Designing a nanobody against a Pseudanabaena helix-turn-helix protein

The target is a helix-turn-helix domain-containing protein from Pseudanabaena.

Target sequence: MNTDTDLESPLMRLRTLRRITQRELADALNVSVTTIKNWESGRSVPTLSIGQFKTLMKTLRIKNIEELPDSFAPQPIEDPPDDD

Starting nanobody, numbered sequentially rather than by an antibody scheme: QVQLQESGGGLVQAGGSLRLSCAASGTTISSNTVGWYRQAPGKEREFVATIIRGALTLYADSVKGRFTISRDNAKNTVYLQMNSLKPEDTAVYYCAVARRRGSGGESSYDYWGQGTQVTVSS

A model of the two together, with the target as the first chain:
Amino acid sequence: MNTDTDLESPLMRLRTLRRITQRELADALNVSVTTIKNWESGRSVPTLSIGQFKTLMKTLRIKNIEELPDSFAPQPIEDPPDDD
Amino acid sequence: QVQLQESGGGLVQAGGSLRLSCAASGTTISSNTVGWYRQAPGKEREFVATIIRGALTLYADSVKGRFTISRDNAKNTVYLQMNSLKPEDTAVYYCAVARRRGSGGESSYDYWGQGTQVTVSS
Repeated sequence: MNTDTDLESPLMRLRTLRRITQRELADALNVSVTTIKNWESGRSVPTLSIGQFKTLMKTLRIKNIEELPDSFAPQPIEDPPDDD
Repeated sequence: QVQLQESGGGLVQAGGSLRLSCAASGTTISSNTVGWYRQAPGKEREFVATIIRGALTLYADSVKGRFTISRDNAKNTVYLQMNSLKPEDTAVYYCAVARRRGSGGESSYDYWGQGTQVTVSS
């Protein structure tokens, strides 16, 4: 099966899992909504200060660096999205 | 036997630019966390920038917007592009590699390069 139509940014998935809009995430990180859109589309890699990084981890409830995806750009959805 | 070799340092006028390179052997840069640190004479070593695999980049507040960390996976090399340099950026710059399973902190770096001198004249 071709899964091209199922490409999804891990950033968008984590954000929507926490029921946070792009605007809300942008406000939390003190960046523009356009910046969040660029990260989720893969146009740019997230570029953060240490403070922004801590806020991102807390907001998305990521507890350590090993839980970060290898990229936030759109990826094929290979694992079930509702794994425990 | 991980080895890191920095290059690209030198003397530059304030407001100028330099690009530092960190070429690695014995490990794959794209699978790891790679950072740049700097140490001025009489000062403690301080964080400059980090690239965490393909996920994100981090910067010290003092360099964010002026410095850019990037990498070339084919050359197994990490770069630090330094623009709008200031005299306070004068330091020896080191690259370092952290094990993938290390802590998320700066103290997780296992391998360090020899350093490259950057001198910014006023």

Every structure and binding outcome here is a computer prediction, and none has been measured in the laboratory.

1. What happens when R53L and G54S are made together in the binder's CDR2 loop? Arg53 forms a salt bridge with target Asp70 and hydrogen-bonds to the backbone of target Ile65 and Leu68, while Gly54 pairs backbone to backbone with Asp70. The result is a large predicted loss, with no reliable placement of the binder. Leucine cannot replace arginine's polar bonds, a plausible cause, though the serine may contribute. The starting design remains the current lead.

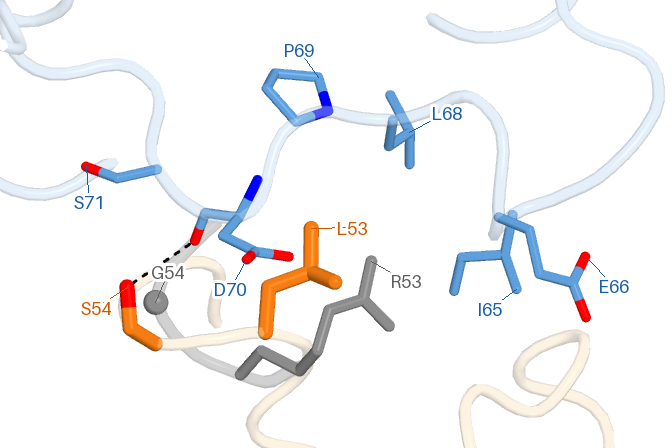
R53L and G54S near target Ile65, Leu68 and Asp70, with old side chains gray, new ones orange and target residues blue. Only one of the repeated predictions is pictured each time, with dashes for its possible hydrogen bonds; the text goes by what most predictions agree on, which may be fewer bonds.

2. How does L58M fare in CDR2, where Leu58 rests against target Leu48, Ile50 and Phe53? It is predicted to diminish binding sharply, and the binder's position becomes uncertain. Methionine is also hydrophobic, so this patch may care about shape, preferring a compact, branched side chain to a long, flexible one.

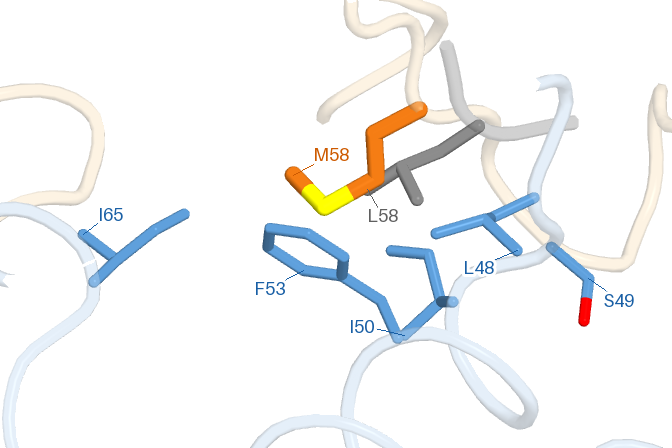
L58M beside target Leu48, Ile50 and Phe53.

3. What does T57I do next door? Binder Thr57 makes backbone hydrogen bonds with target Pro46 and Leu48, and its hydroxyl bonds to Thr47 and the Pro46 backbone. The swap brings a large predicted gain, and this design becomes the current lead. Ile57 keeps the backbone pairing and lies against target Val45 and Thr47, while binder Leu56 gains contact with target Leu48 and Phe72. Isoleucine shares threonine's strand-friendly branching, and its nonpolar surface appears to be worth more here than the hydroxyl.

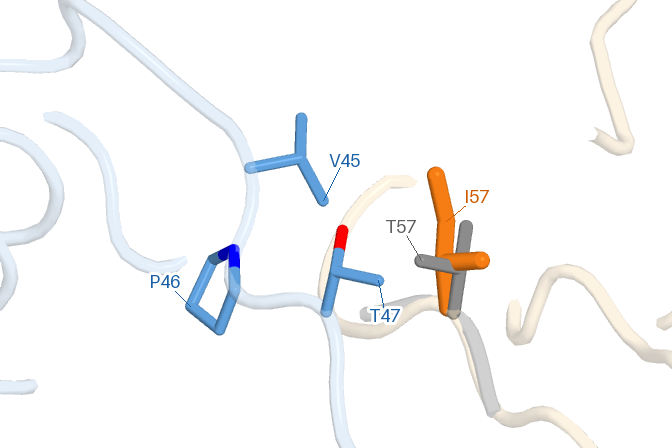
T57I alongside target Val45, Pro46 and Thr47.

4. What comes of G104Y in the binder's CDR3, where Gly104 has no lasting contact with the target? The design is inferior to the current lead by the score and is dropped. Tyr104 reaches target Ile50 and Phe53, but binder Ile52 leaves target Leu68, and binder Gly54 loses its backbone bond to target Asp70. The ring may gain its contacts by shifting CDR2 out of place.

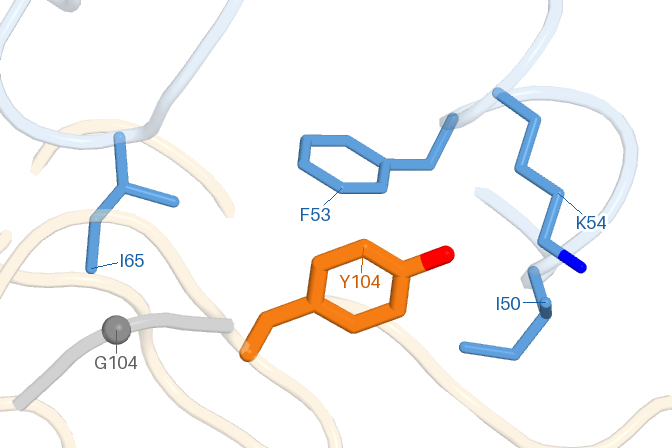
G104Y near target Ile50 and Phe53, with the old binder overlaid on the new pose.

5. And S103W, at a neighboring binder serine that also lacks a steady partner? This swap is predicted to be deleterious. Trp103 meets target Phe53, but the same Ile52 and Gly54 contacts disappear, along with one between binder Ala55 and target Phe72. Again, a new contact in CDR3 seems to cost more in CDR2 than it returns.

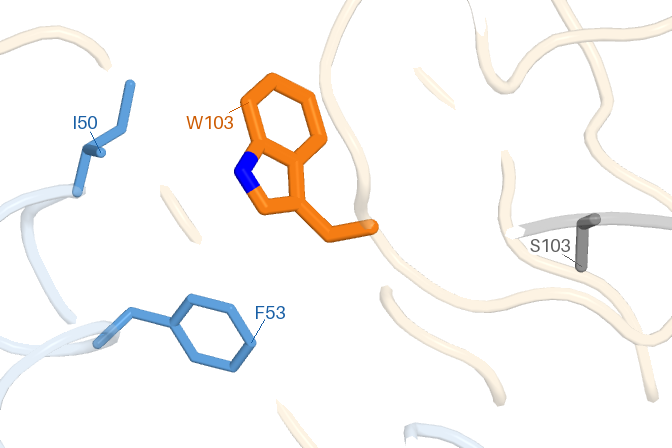
S103W near target Ile50 and Phe53, with the old binder overlaid on the new pose.

6. How do G54Y and L58Y act together? In the current lead, Gly54 bonds to the backbone of target Asp70, and Leu58 touches target Leu48 and Phe53. The pair is predicted to diminish binding greatly, and no dependable complex emerges. Either ring could be responsible: position 54 may need glycine's backbone freedom, and position 58 may lack room for tyrosine.

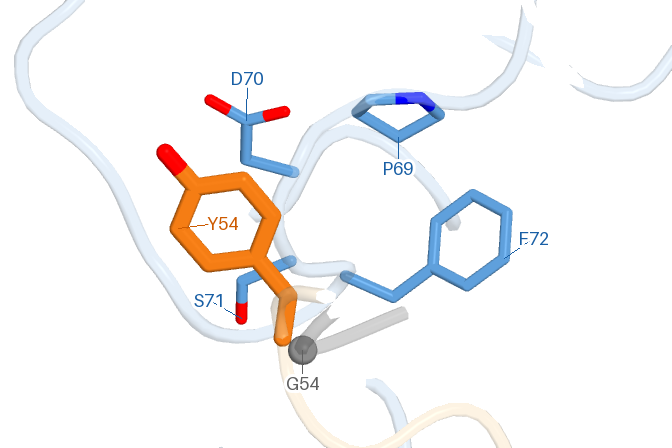
G54Y near target Pro69, Asp70, Ser71 and Phe72, with the variant superimposed on the earlier design's pose.

7. What is the effect of A55R in CDR2, where Ala55 shares a backbone hydrogen bond with target Asp70 and touches target Phe72? A large predicted loss follows. Arg55 gives up both contacts and lies against target Ser71. Distant contacts change too, with binder Tyr59 and Asp61 now bonding to target Ile50 and Ser49, respectively. A long, charged side chain probably fits this spot poorly and makes the binder settle differently.

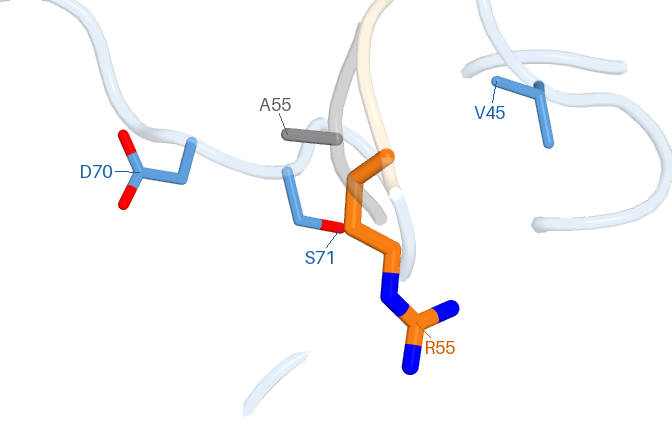
A55R near target Val45, Asp70 and Ser71, with the old binder overlaid on the new pose.

8. What if CDR2 takes I52T and A55E? Binder Ile52 sits against target Ile65 and Leu68, and Ala55 contacts target Asp70 and Phe72. By the score, this design is far inferior, and it cannot be placed on the target with confidence. Both swaps bring polar groups toward hydrophobic residues, where shedding water is likely to be costly, but their effects cannot be separated.

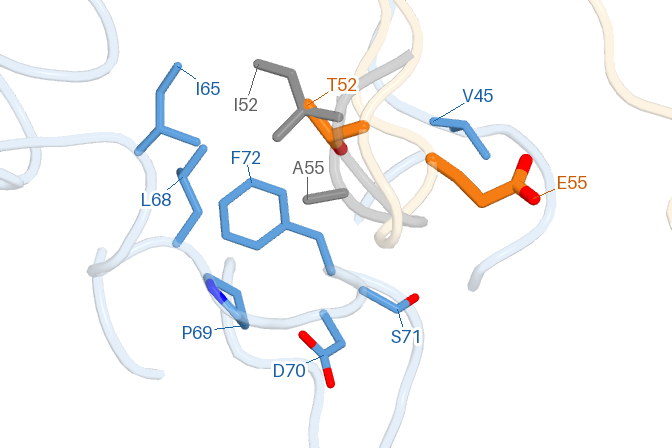
I52T and A55E near target Ile65, Leu68, Asp70 and Phe72, with the variant superimposed on the earlier design's pose.

9. Where do L56F and G104F take the design? Binder Leu56 nestles among target Pro46, Leu48, Phe53, Leu68 and Phe72, whereas Gly104 has no regular partner. The combination is predicted to be deleterious. Phe56 loses Leu48 and Phe53, while Phe104 meets target Ile50, Phe53 and Ile65, and binder Gly102 gains a backbone bond to Ile65. Binder Ile52, Gly54 and Ala55 all lose contacts. This resembles the trade seen with other CDR3 rings, although Phe56 may share the blame.

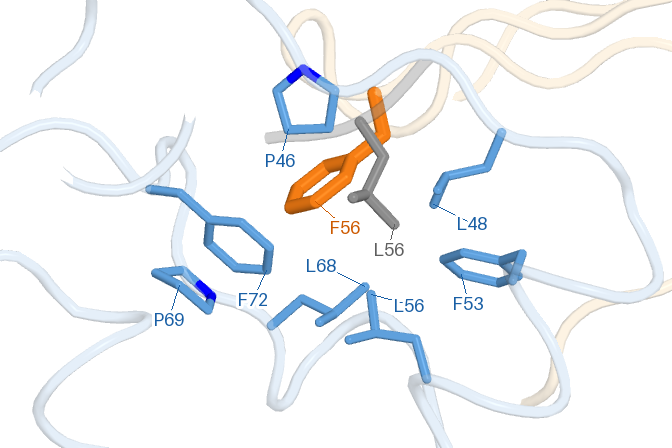
L56F among target Pro46, Leu48, Phe53, Leu68 and Phe72.

10. What about L56M with Y59P? Binder Leu56 occupies that same hydrophobic cluster, while Tyr59, also in CDR2, touches target Thr47 and pairs with the backbone of target Leu48. The predicted loss is large, leaving no trustworthy bound arrangement. Proline has no backbone amide hydrogen and could break the strand pairing, though methionine might also fill the cluster less well.

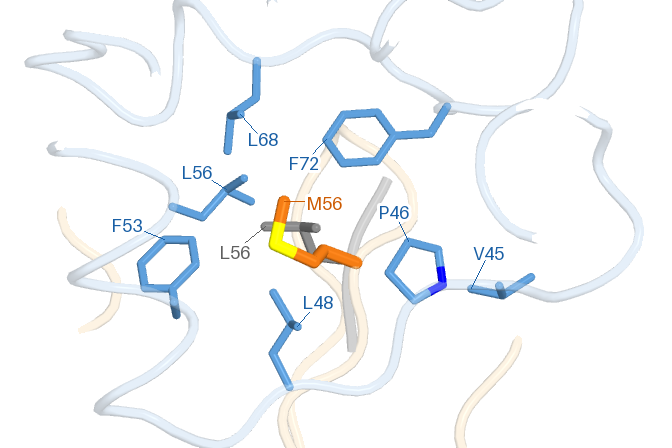
L56M among target Pro46, Leu48, Phe53, Leu68 and Phe72.

11. How does the binder respond to L58I and R101K? Its Leu58 contacts target Leu48 and Phe53, and Arg101 in CDR3 has no stable contact in the current lead. Together the swaps are predicted to boost binding, and both are carried forward. Ile58 rests on target Ile50 and Phe53, while Lys101 only grazes target Glu66. A better fit against the target helix is a reasonable guess, but neither swap is tested alone.

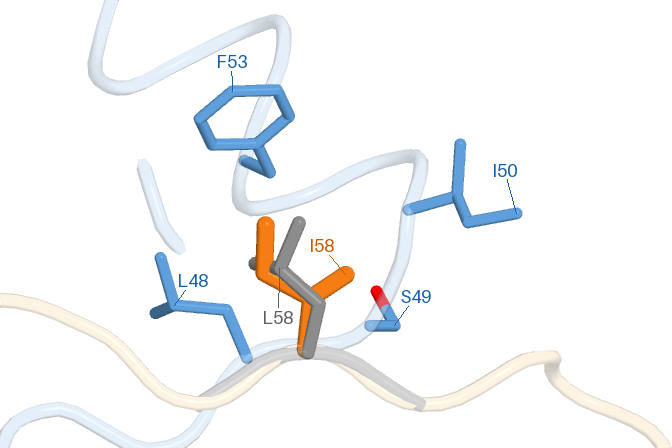
L58I beside target Leu48, Ile50 and Phe53.

12. What does I58H do to the current lead, whose Ile58 lies on target Ile50 and Phe53? It is predicted to be strongly deleterious, and the complex is too uncertain to interpret. Histidine's flat, polar ring is probably a poor match for these nonpolar side chains.

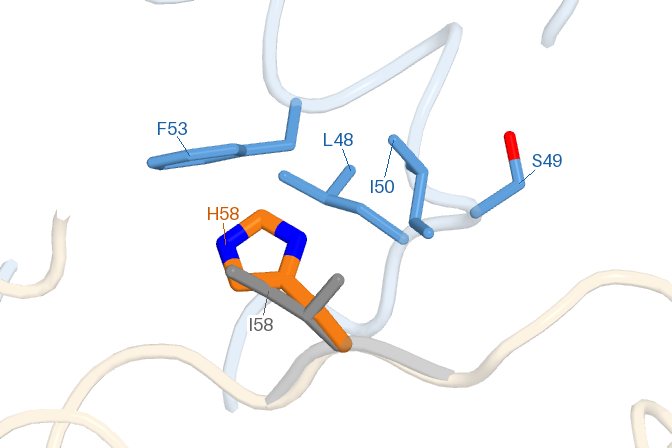
I58H near target Ile50 and Phe53, with the variant superimposed on the earlier design's pose.

13. And I58E, replacing the same binder isoleucine against target Ile50 and Phe53? This design is far inferior by the score, with no convincing docking position. Burying a negative charge here is likely to be expensive. The variants at position 58 collectively suggest a need for a compact, branched hydrocarbon.

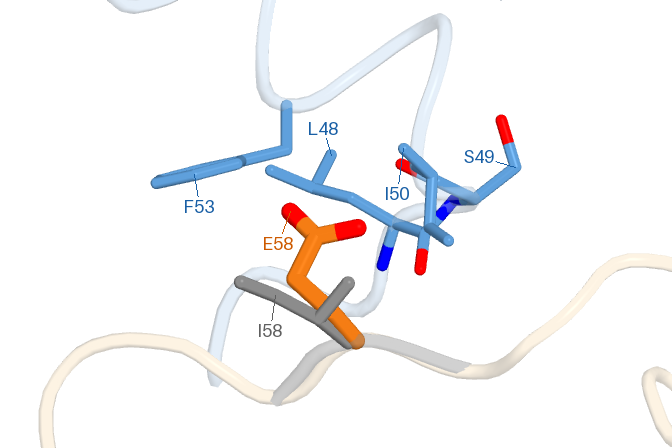
I58E near target Ile50 and Phe53, with the variant superimposed on the earlier design's pose.

14. What follows from G102T, at a CDR3 glycine that does not consistently touch the target? The swap is predicted to diminish binding. Thr102 merely brushes target Glu66, and the backbone of binder Ser103 gains a hydrogen bond to that residue. These contacts do not explain the loss; perhaps the loop benefits from glycine's flexibility.

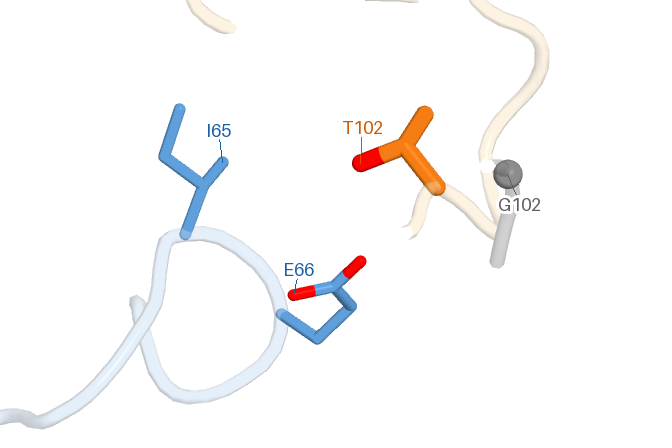
G102T near target Ile65 and Glu66.

15. How does Y59A compare, given that binder Tyr59 leans on target Thr47 and bonds to the backbone of target Leu48? It is predicted to be roughly neutral, and the current lead keeps its tyrosine. Ala59 retains the backbone bond but not the Thr47 contact, and binder Ala55 parts from target Phe72. The main chain seems to matter more than the ring at this position.

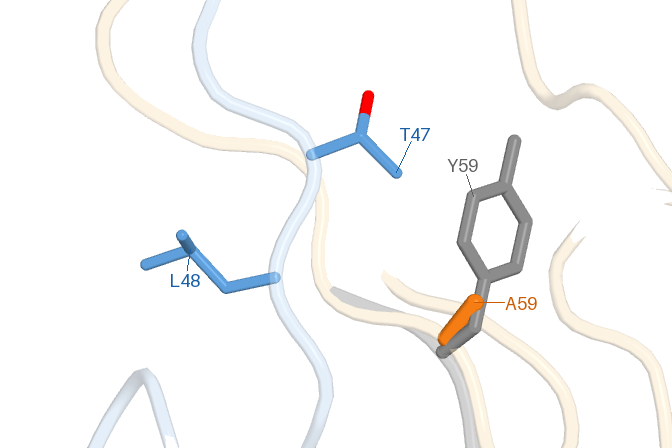
Y59A beside target Thr47 and Leu48.

16. What happens with T33L in CDR1, where Thr33 touches target Ile65? The answer is a predicted loss. Leu33 still meets Ile65, but binder Arg53 no longer presses against target Asp70, nor Ala55 against target Phe72. That last contact also vanishes in the neutral Y59A design, so a disturbance of Arg53 by the larger leucine may be more relevant.

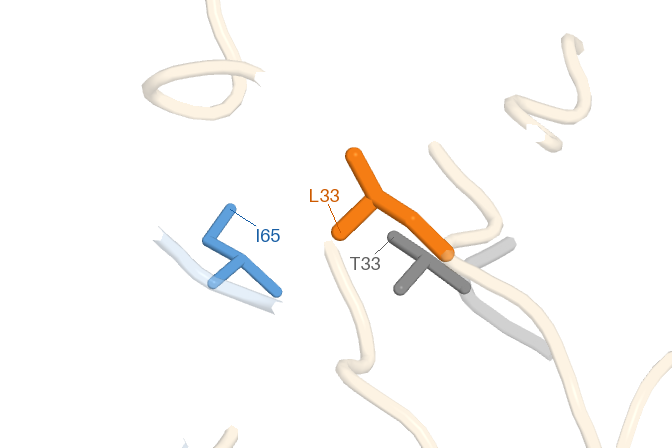
T33L beside target Ile65.

17. How does T33D fare at that same contact between binder Thr33 and target Ile65? It is predicted to diminish binding severely. Asp33 hardly reaches Ile65, binder Arg53 loses its bond to the backbone of target Leu68, and binder Ala55 leaves target Phe72. Framework Lys64 does gain contact with target Leu48. A charge beside the hydrophobic Ile65 appears more disruptive than extra bulk.

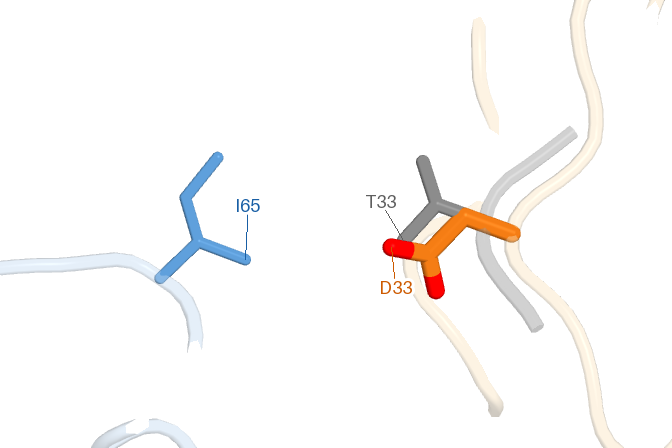
T33D beside target Ile65.

18. What results from pairing I52R with L56V? Binder Ile52 now touches target Leu68, and binder Leu56 contacts the target's Pro46, Leu48, Phe53, Leu56, Leu68 and Phe72. The design is far inferior by the score. Arg52 bonds to the Leu68 backbone and forms a salt bridge with target Asp70, but binder Arg53 loses its bonds to target Ile65 and Leu68, and Ala55 its bond to Asp70. Val56 reaches only target Pro46, Ser71 and Phe72. Competition between the arginines, an underfilled cluster, or both could be at fault.

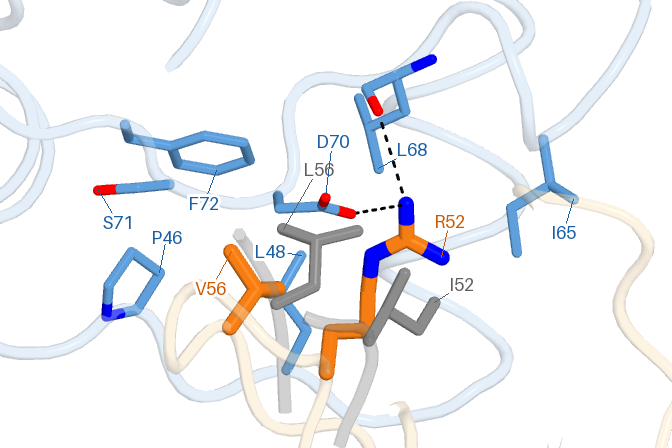
I52R and L56V near target Pro46, Leu68, Asp70, Ser71 and Phe72.

19. What does A55V change, where binder Ala55 pairs with the backbone of target Asp70 and touches target Phe72? The swap is predicted to be beneficial and joins the current lead. Val55 keeps both contacts and adds target Leu68, Pro69 and Ser71. Binder Arg53 gains a bond to the Pro69 backbone, although binder Ile57 loses touch with target Val45. Valine seems to fill spare room along this target loop without the length or charge of arginine or glutamate.

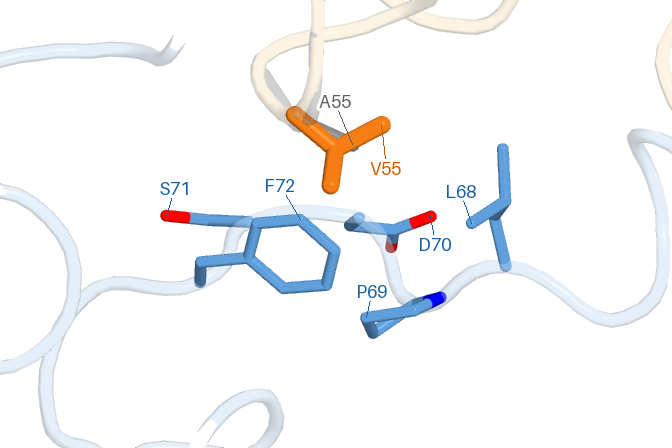
A55V beside target Leu68, Pro69, Asp70, Ser71 and Phe72.

The best design overall carries A55V, T57I, L58I and R101K. It is far superior to the starting nanobody by the score, and its interface is predicted with confidence.

Final sequence: QVQLQESGGGLVQAGGSLRLSCAASGTTISSNTVGWYRQAPGKEREFVATIIRGVLIIYADSVKGRFTISRDNAKNTVYLQMNSLKPEDTAVYYCAVARRKGSGGESSYDYWGQGTQVTVSS

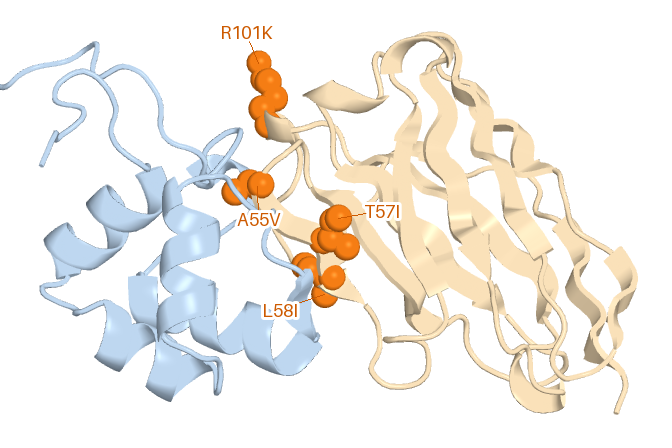
The whole final complex, with the target pale blue, the binder pale orange and the side chains that differ from the start as orange spheres.

The predictions favor a binder that holds this target mainly through CDR2. The backbone of binder positions 57 and 59 pairs with the target around Pro46 and Leu48, while that of positions 54 and 55 bonds to target Asp70. Branched hydrophobic side chains suit the surface along this stretch: valine at 55 against the target's Leu68 to Phe72 loop, leucine at 56 in the cluster around target Phe53, and isoleucine at 57 over target Thr47. At 58, facing target Ile50 and Phe53, leucine or isoleucine fits, with isoleucine's advantage seen only alongside R101K. Position 59 can do without its ring.

Around that core, the favored design keeps Ile52 against target Ile65 and Leu68, glycine at 54 and a small, uncharged threonine at 33. Its Arg53 bonds to the target backbone and, like Arg100 in CDR3, forms a salt bridge with target Asp70. In the framework, Phe47 touches target Ile50 and Lys64 bonds to target Gln52. The preferences at binder positions 52, 53, 54 and 56 are less certain, because those residues change only in paired swaps.

The predictions argue against charge at binder positions 33, 55 and 58, against methionine or histidine at 58 and, more tentatively, against proline at 59. They also disfavor threonine at 102 and aromatic rings at 103 or 104, where the rings' added contacts come with the loss of existing ones in CDR2.